# Substitutions in a nanobody against a DUF1858 protein

The target was a DUF1858 domain-containing protein from Chloroflexota, possibly a single domain of the full protein.

Target sequence: MAFSINSKLGDLIANEQAKAVLEKHLPGMSTHPQLAMAKGMTLKMIAAFPQAGLSPDKLKAIDEDLQKIA

Its site combined helices and loops, with a methionine-rich hydrophobic surface and several polar side chains. The binder was a 123-residue nanobody (VHH).

Starting sequence: QVQLQESGGGLVQAGGSLRLSCTASGRTSSIVISGWFRQAPGKDREFVAAINWRGDLTDNAGSVKGRFTISRDNAKNTVYLQMNSLKPEDTAVYYCAANDARFRRGGFLQFYWGQGTQVTVSS

Predicted structure:
């Protein structure tokens, strides 16, 4: 399974290892009350919203961690 | 206080086109209209399309890719959804969604919703 910041949020949350990467960098994301409505968005698109707090450096760190998942 | 107003819905034949508009009114200085979702009867609300505030990054659900185009006019504080090649499965209430730009981290999934506009596609 290859994951990246181009993966849909729903696919990342459905995999326990990818979910853990998201929680490491974005605590509370996998339990957010409105998560279901955002599941069809890529993480890259979510980062385009300033409220996400997803700097380019943080996105890169998330992408590197996701690539380590076997 | 902010009001999101969708318009442009209606009844259309399969293969036809509609253009939805979403305009924010009231205290809008920090409100960014960010996309469109839809909900068919008995189904969960689902993502359709998103756009950043500059209008240079967009994303679409796979089911509408190549058929729907999201755009914005920041001078009018309006976001559009151009819906081409409509299919009966596109029938739903379409909601525009916005975020408050003053909202700090942890609020990026806090959507403000409009009232919705019905789109019905007949075969």
């Amino acid at each position: 399974m290859a994951f990246s910041i181009n993966s849909k949020l729903g696919d990342l949350i459905a995999n326990e290892q990818a979910k853990a990467v998201l929680e490491k960098h974005l605590p509370g994301m996998s339990t957010h009350p409105q998560l279901a409505m955002a599941k069809g968005m890529t993480l890259k698109m979510i980062a385009a919203f300033p409220q996400a707090g997803l700097s380019p450096d943080k996105l890169k760190a998330i992408d590197e961690d996701l690539q380590k998942i076997a | 206080q902010v009001q999101l107003q969708e318009s442009g819905g209606g009844l259309v034949q399969a293969g036809g086109s509609l253009r939805l508009s979403c305009t924010a009114s009231g205290r809008t200085s920090s409100i960014v209209i960010s996309g469109w979702f839809r909900q068919a009867p008995g189904k969960d609300r689902e993502f359709v399309a998103a756009i950043n505030w500059r209008g240079d990054l967009t994303d679409n659900a796979g089911s509408v890719k190549g058929r729907f185009t999201i755009s914005r006019d920041n001078a009018k504080n309006t976001v559009y959804l151009q819906m081409n090649s409509l299919k009966p499965e596109d029938t739903a209430v379409y909601y525009c969604a916005a975020n408050d730009a003053r909202f700090r981290r942890g609020g990026f999934l806090q959507f403000y919703w409009g009232q919705g506009t019905q789109v019905t596609v007949s075969s």

Residues were numbered sequentially along each chain, not by an antibody scheme. All structures and binding outcomes here were computed, and experiments might show otherwise.

## A50S+T58Y

In the binder's CDR2, A50 rested against target M45 and F49, while T58 grazed M45. A50S+T58Y left the predicted hold looser than that of the starting design. No reliable pose emerged. A hydroxyl at position 50 may have suited its nonpolar neighbors poorly, though the tyrosine could also have been responsible.

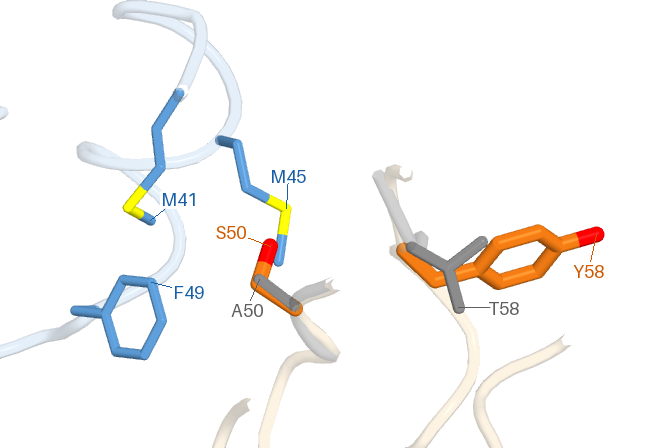
A50S+T58Y overlaid on the starting pose, with old side chains gray, new ones orange, and target M41, M45 and F49 blue. These views use one predicted model apiece and draw its polar contacts as dashes; the description keeps to bonds found in a majority of the models.

## D59W+L109E

D59 in CDR2 lay against target M45, and L109 in CDR3 brushed target H32 and Q34. In the prediction, D59W+L109E appeared to compromise binding. The variant could not be placed with confidence, so contacts offered no explanation.

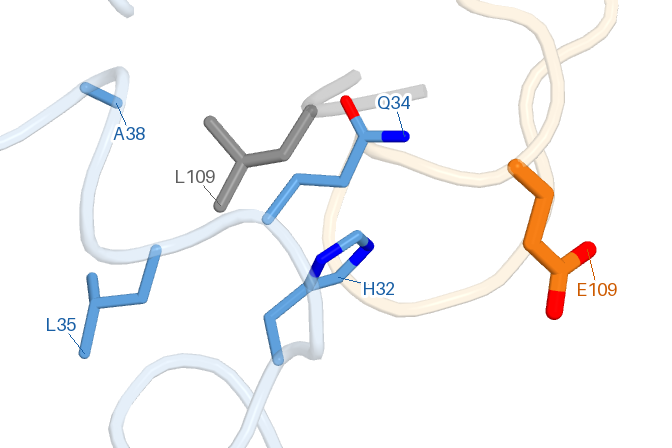
L109E overlaid on the starting pose near target H32, Q34, L35 and A38.

## N52S+Q110E

N52 in CDR2 lightly touched target M45 and A48, as Q110 in CDR3 did target Q34. The short version: likely much better binding, and this design became the current lead.

S52 made no lasting contact, and E110 still only grazed target Q34. The pose shifted, however, bringing CDR1's V32 onto target P50 and I33 onto target M45 and A48, while binder S34 left target F49. The gain plausibly came from this new hydrophobic packing, though neither substitution could be credited alone.

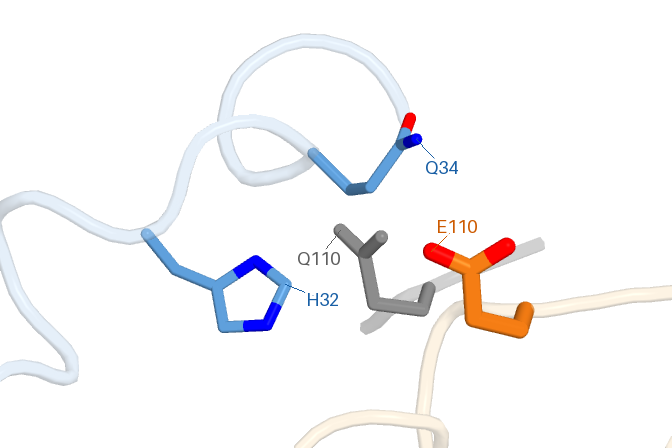
Q110E beside target H32 and Q34.

## N99T+F111Y

In the current lead's CDR3, N99 touched target F49 and hydrogen-bonded to target Q51, while F111 lay against target M37 and F49. The variant was expected to bind much more weakly than the lead. Its pose was uncertain. Threonine may have been too short to keep the hydrogen bond, or the tyrosine hydroxyl may have been costly to bury.

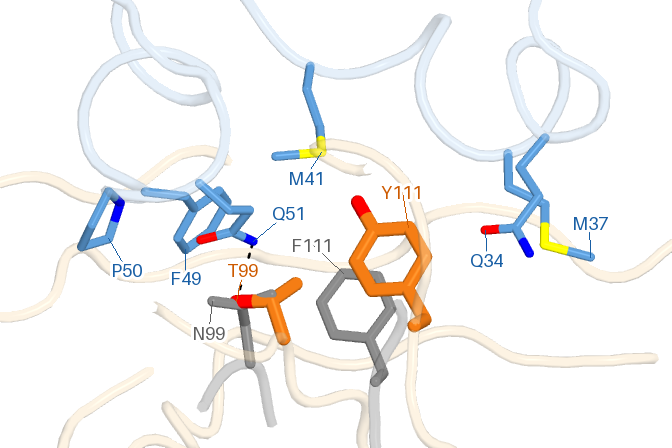
N99T+F111Y with target M37, F49 and Q51.

## L57E+F108Q

L57 in CDR2 leaned on target K44 and M45. F108 in CDR3 sat among target M29, H32, I46, F49, Q51 and A52. With L57E+F108Q in place, modelled binding fell sharply. No dependable pose was found, perhaps because polar groups had replaced side chains suited to hydrophobic packing.

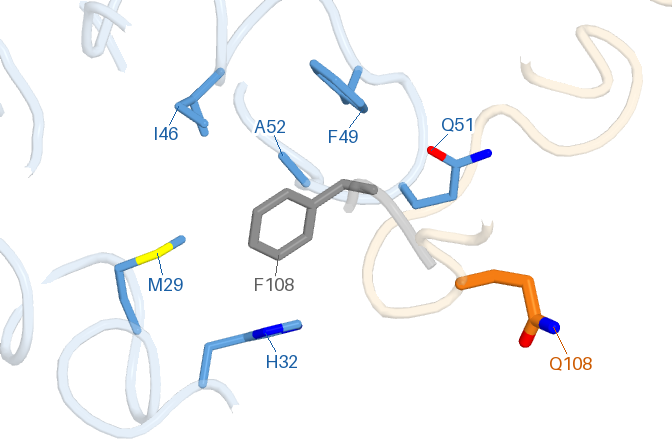
F108Q overlaid on the lead's pose among target M29, H32, I46 and F49.

## L57F+G107I

Binder L57 contacted target K44 and M45, and G107 in CDR3 skimmed target Q51. The pair left the computed hold far looser than the current lead's.

F57 kept the same partners and I107 reached target M29, but the pose moved. Binder V32 lost target P50, I33 lost target M45 and A48, and binder S34 returned to target F49. The added bulk probably displaced the lead's CDR1 packing.

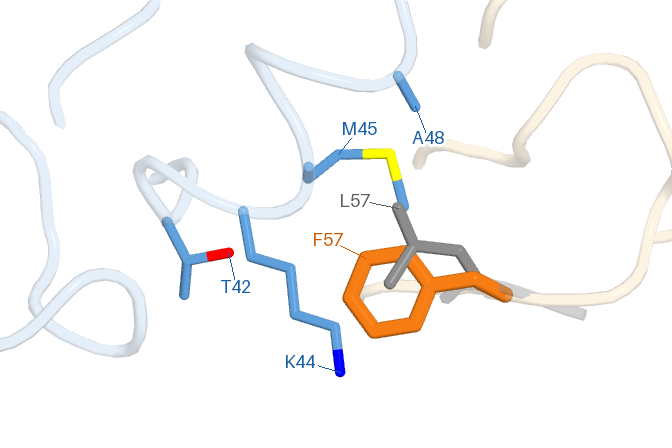
L57F with target T42, K44, M45 and A48.

## D59N+A101Y

In the current lead, D59 formed a salt bridge with target K8, hydrogen-bonded to the side chain and backbone of target T42, and lay against T42 and M45. A101 in CDR3 grazed target P50 and Q51. As modelled, D59N+A101Y appeared to compromise binding severely.

N59 retained only target M45. Y101 met target Q51, but CDR1 lost target M45, A48 and P50. A neutral amide cannot form a salt bridge, which likely contributed.

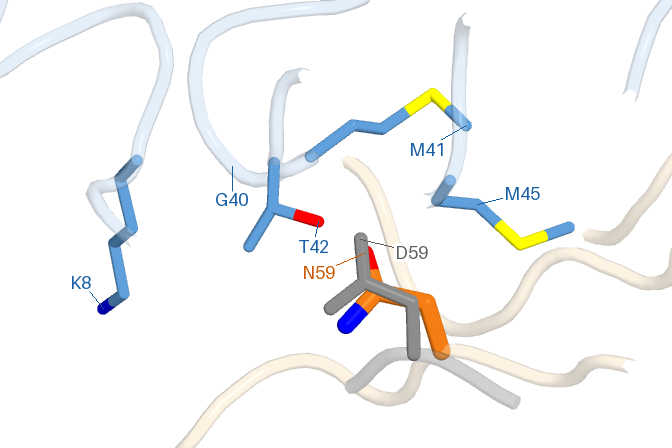
D59N with target K8, T42 and M45.

## A50Y+D59F

Binder A50 touched target M45, and D59 held its polar links to target K8 and T42. In brief, the prediction was much worse binding.

Y50 hydrogen-bonded to the backbone of target A48 and pressed against A48 and F49, while F59 kept only target M45. The pose shifted, bringing binder R104 to target P50 and removing CDR1's contacts with target M45, A48 and P50. The new contacts apparently could not repay these losses.

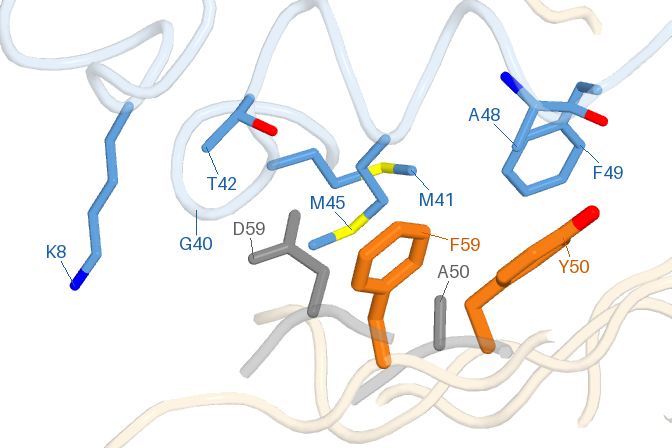
A50Y+D59F with target K8, T42, M45, A48 and F49.

## G106S+F111L

In CDR3, G106 had no persistent contact, and F111 rested on target M37 and F49. The variant was predicted to bind more weakly than the current lead.

S106 remained unengaged, and L111 kept only target F49. Binder L109 picked up target M37 and F108 gained target Q34, but N99's hydrogen bond and F103's packing with target Q51 disappeared. The smaller leucine may have let the loop settle less favorably.

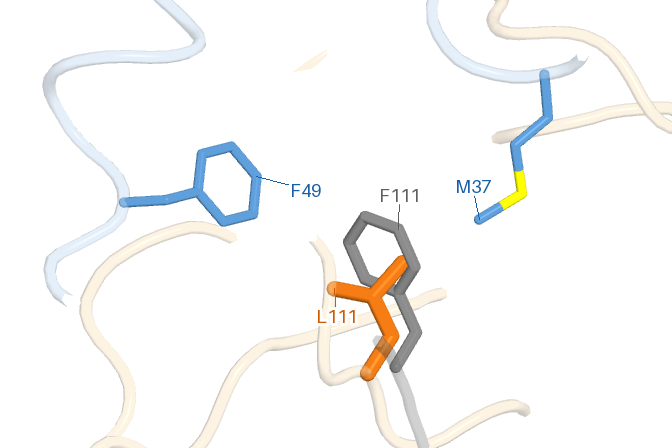
F111L with target M37 and F49.

## I51P+F108H

I51 in CDR2 brushed target M45, while F108 occupied the patch around target M29, I46 and F49. With both substitutions in place, predicted binding dropped steeply. The pose was unresolved. Proline could have distorted the CDR2 backbone, and the more polar histidine may have matched the patch poorly.

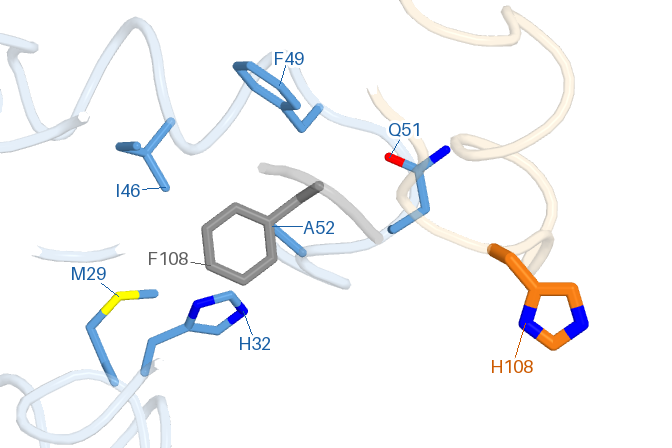
F108H overlaid on the lead's pose near target M29, H32, I46 and F49.

## D59N+F108N

Binder D59 engaged target K8 and T42, and F108 covered target M29, I46, F49 and their neighbors. D59N+F108N left the modelled grip far looser than the current lead's. No trustworthy pose resulted, plausibly because a charge pair and broad aromatic packing were removed together.

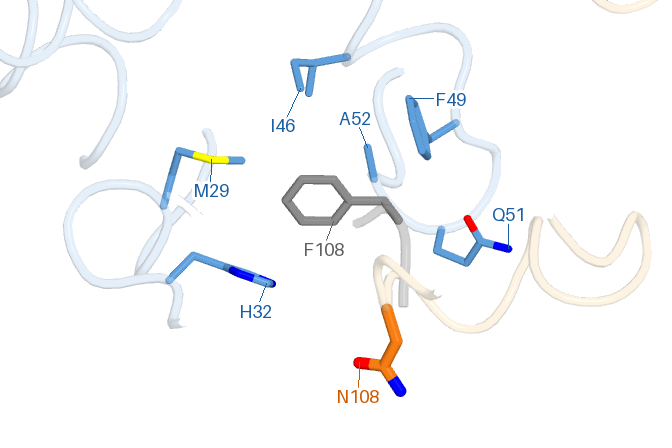
F108N overlaid on the lead's pose near target M29, I46, F49 and A52.

## F103Y+F108D

F103 in CDR3 lay against target Q51 and hydrogen-bonded to it through the binder backbone. F108 filled the patch around target I46. The substitutions appeared to weaken computed binding.

Y103 kept only the backbone bond, and D108 traded the ring's packing for a hydrogen bond to target H32. Binder G107 gained hydrogen bonds to target H32 and Q51, and E110 settled against target Q51. These may have partly offset the lost hydrophobic contact.

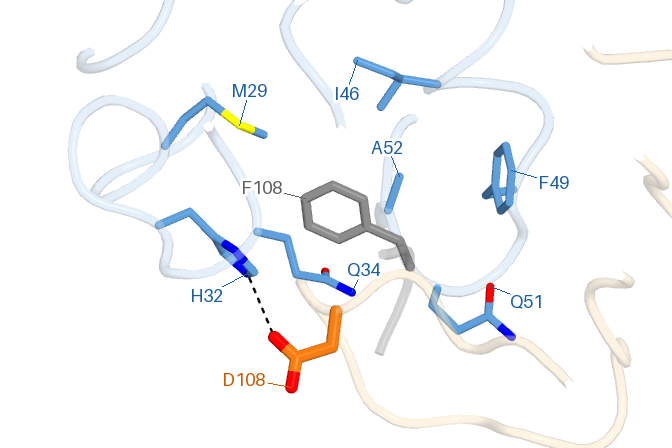
F108D with target M29, H32, I46 and Q51.

## V32T+I33V

In CDR1, V32 touched target P50, and I33 covered target M45, A48 and F49. The short version: likely worse binding.

Both positions kept their partners, and T32 added a hydrogen bond to the backbone of target A48. Elsewhere, despite some new packing, binder D59 lost its salt bridge, N99 its bond to target Q51, and framework F47 its backbone bond with target M37. Even conservative CDR1 changes seemed able to disturb distant polar contacts.

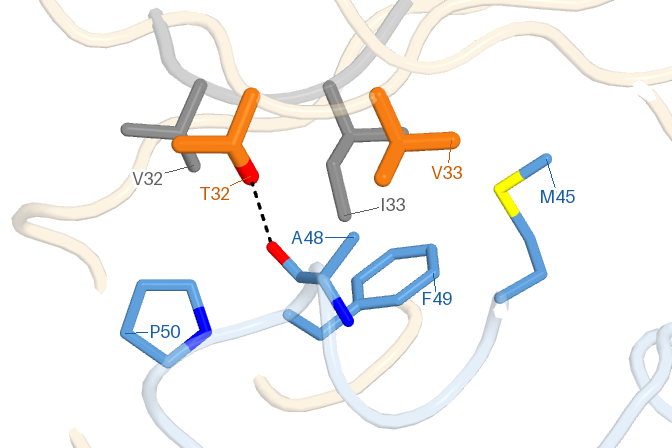
V32T+I33V with target M45, A48, F49 and P50.

## D59G+F103L

Binder D59 was linked to target K8 and T42, and F103 to target Q51. This variant was expected to show weaker binding than the current lead. G59 merely grazed target M45, while L103 kept the backbone bond to target Q51 without the packing. Loss of the aspartate's polar network seemed the likelier cause.

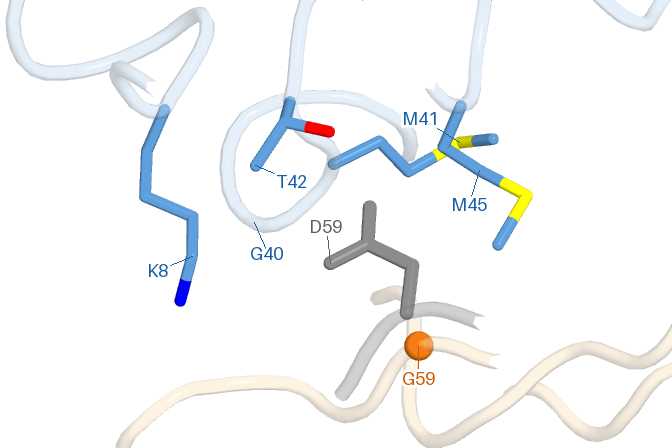
D59G with target K8, T42 and M45.

## V32T+D59Y

Binder V32 rested on target P50, and D59 bridged target K8 and T42. With V32T+D59Y in place, computed binding fell far below the current lead's.

In a shifted pose, T32 hydrogen-bonded to target Q51 and Y59 lay on target M45 and A48. Binder I33 lost its packing, although others, including W53, gained some. Tyrosine may have both broken the polar network and crowded I33 off its surface.

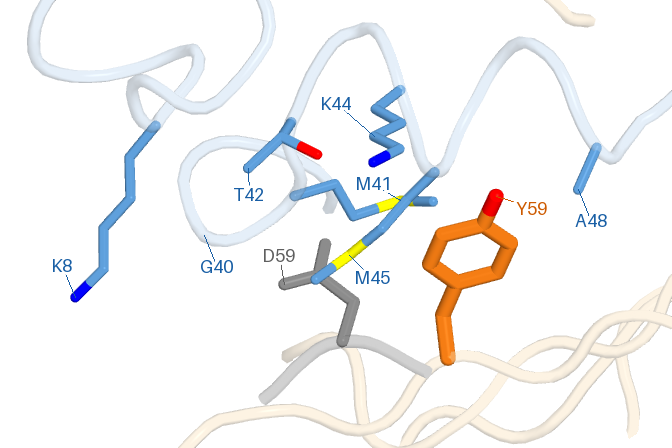
D59Y with target K8, T42, M45 and A48.

## I51Y+A101I

Binder I51 made only glancing contact with target M45, as A101 did with target P50 and Q51. The pair left the predicted hold much looser.

Y51 just brushed target M45 and F49, and I101 found no stable partner. Binder F108 gained target Q34 and A38, but CDR1 lost target M45, A48 and P50. The larger side chains may have unsettled neighboring loops while adding little themselves.

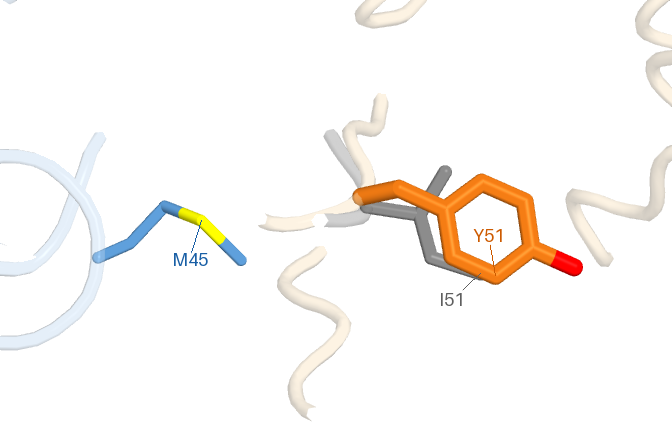
I51Y beside target M45.

## D59N+A101S

Binder D59 paired with target K8 and T42, while A101 skimmed target P50 and Q51. In the model, D59N+A101S appeared to impair binding greatly.

N59 hydrogen-bonded to the backbone of target G40 and T42 and touched target M41 and M45. S101 grazed target Q51. The salt bridge was gone, as were CDR1's contacts with target M45, A48 and P50, suggesting that hydrogen bonds alone could not replace the charge.

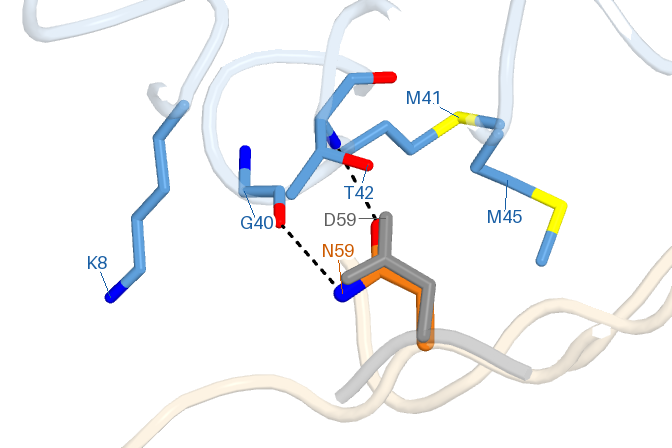
D59N with target K8, G40, M41, T42 and M45.

## S29F+F103L

S29 in CDR1 had no regular contact, and F103 met target Q51 through packing and a backbone hydrogen bond. In short, better binding was predicted, and this design became the current lead.

F29 had no steady partner either, and L103 kept the backbone bond. Binder F108 gained packing against target Q34 and A38 and a backbone hydrogen bond to Q34, while V32 left target P50 and L109 stopped packing against target Q34. CDR3 may have seated better, but the two substitutions' contributions were not separated.

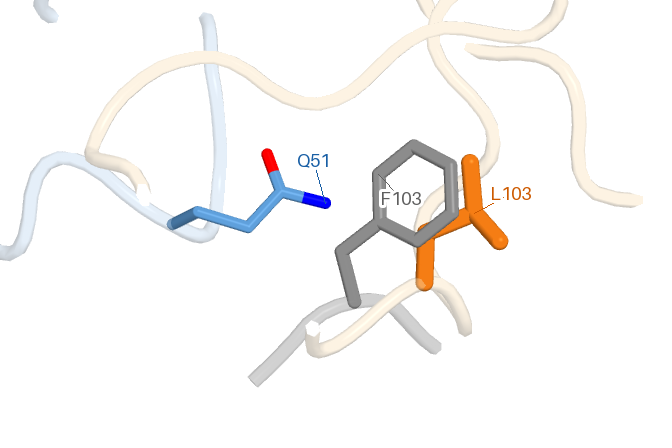
F103L beside target Q51.

## L57F+E110L

Binder L57 lay against target K44 and M45, and E110 against target Q51. The variant was expected to bind far more weakly than the current lead.

F57 kept its partners, L110 only brushed target Q34, and binder I33 lost target M45, A48 and F49. Both designs containing L57F thus lost I33 packing, hinting that the ring was too bulky, though it was never tried alone.

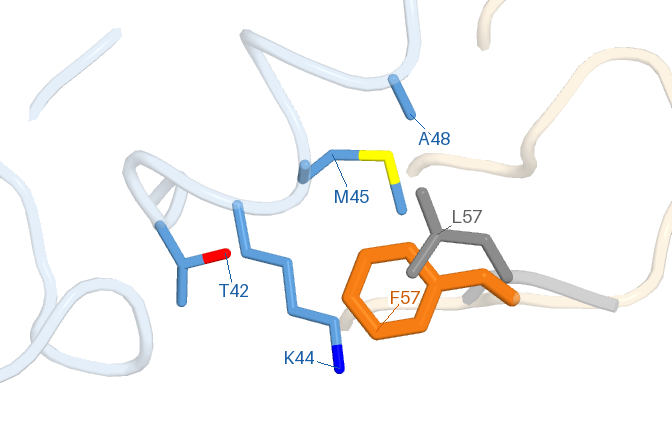
L57F near target T42, K44, M45 and A48.

## N52S+Q110E+S29F+F103L

The best design overall carried these four substitutions. It was predicted to bind far better than the start, with a confidently modelled interface.

Final sequence: QVQLQESGGGLVQAGGSLRLSCTASGRTFSIVISGWFRQAPGKDREFVAAISWRGDLTDNAGSVKGRFTISRDNAKNTVYLQMNSLKPEDTAVYYCAANDARLRRGGFLEFYWGQGTQVTVSS

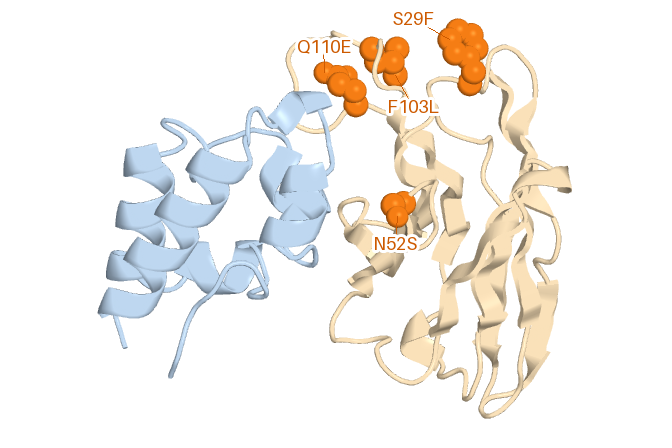
The final complex, with the target pale blue, the binder pale orange, and S29F, N52S, F103L and Q110E as orange spheres.

## What the predictions favored

The predictions favored broad hydrophobic coverage. Binder I33, a small A50 and an aliphatic L57 surrounded target M45, while aromatic F108 spanned target M29, H32, Q34, A38 and I46. Binder L109 and F111 covered target M37 and F49, and framework F37, F47 and W113 also engaged target M37.

Polar contacts complemented this packing. Position 59 favored aspartate, whose short, charged side chain reached target K8 and T42, and every design replacing it fared worse. Target Q51 took hydrogen bonds from binder N99 and the backbones of D100 and L103.

The predictions disfavored designs with polar residues at binder position 108, replacements for F111, or added bulk at 50, 51 and 57, although substitutions always came in pairs. Large losses repeatedly coincided with I33 leaving target M45 and A48. The favored approach was to preserve that packing, D59 and F108, and to vary lightly engaged positions while checking the whole interface for shifts.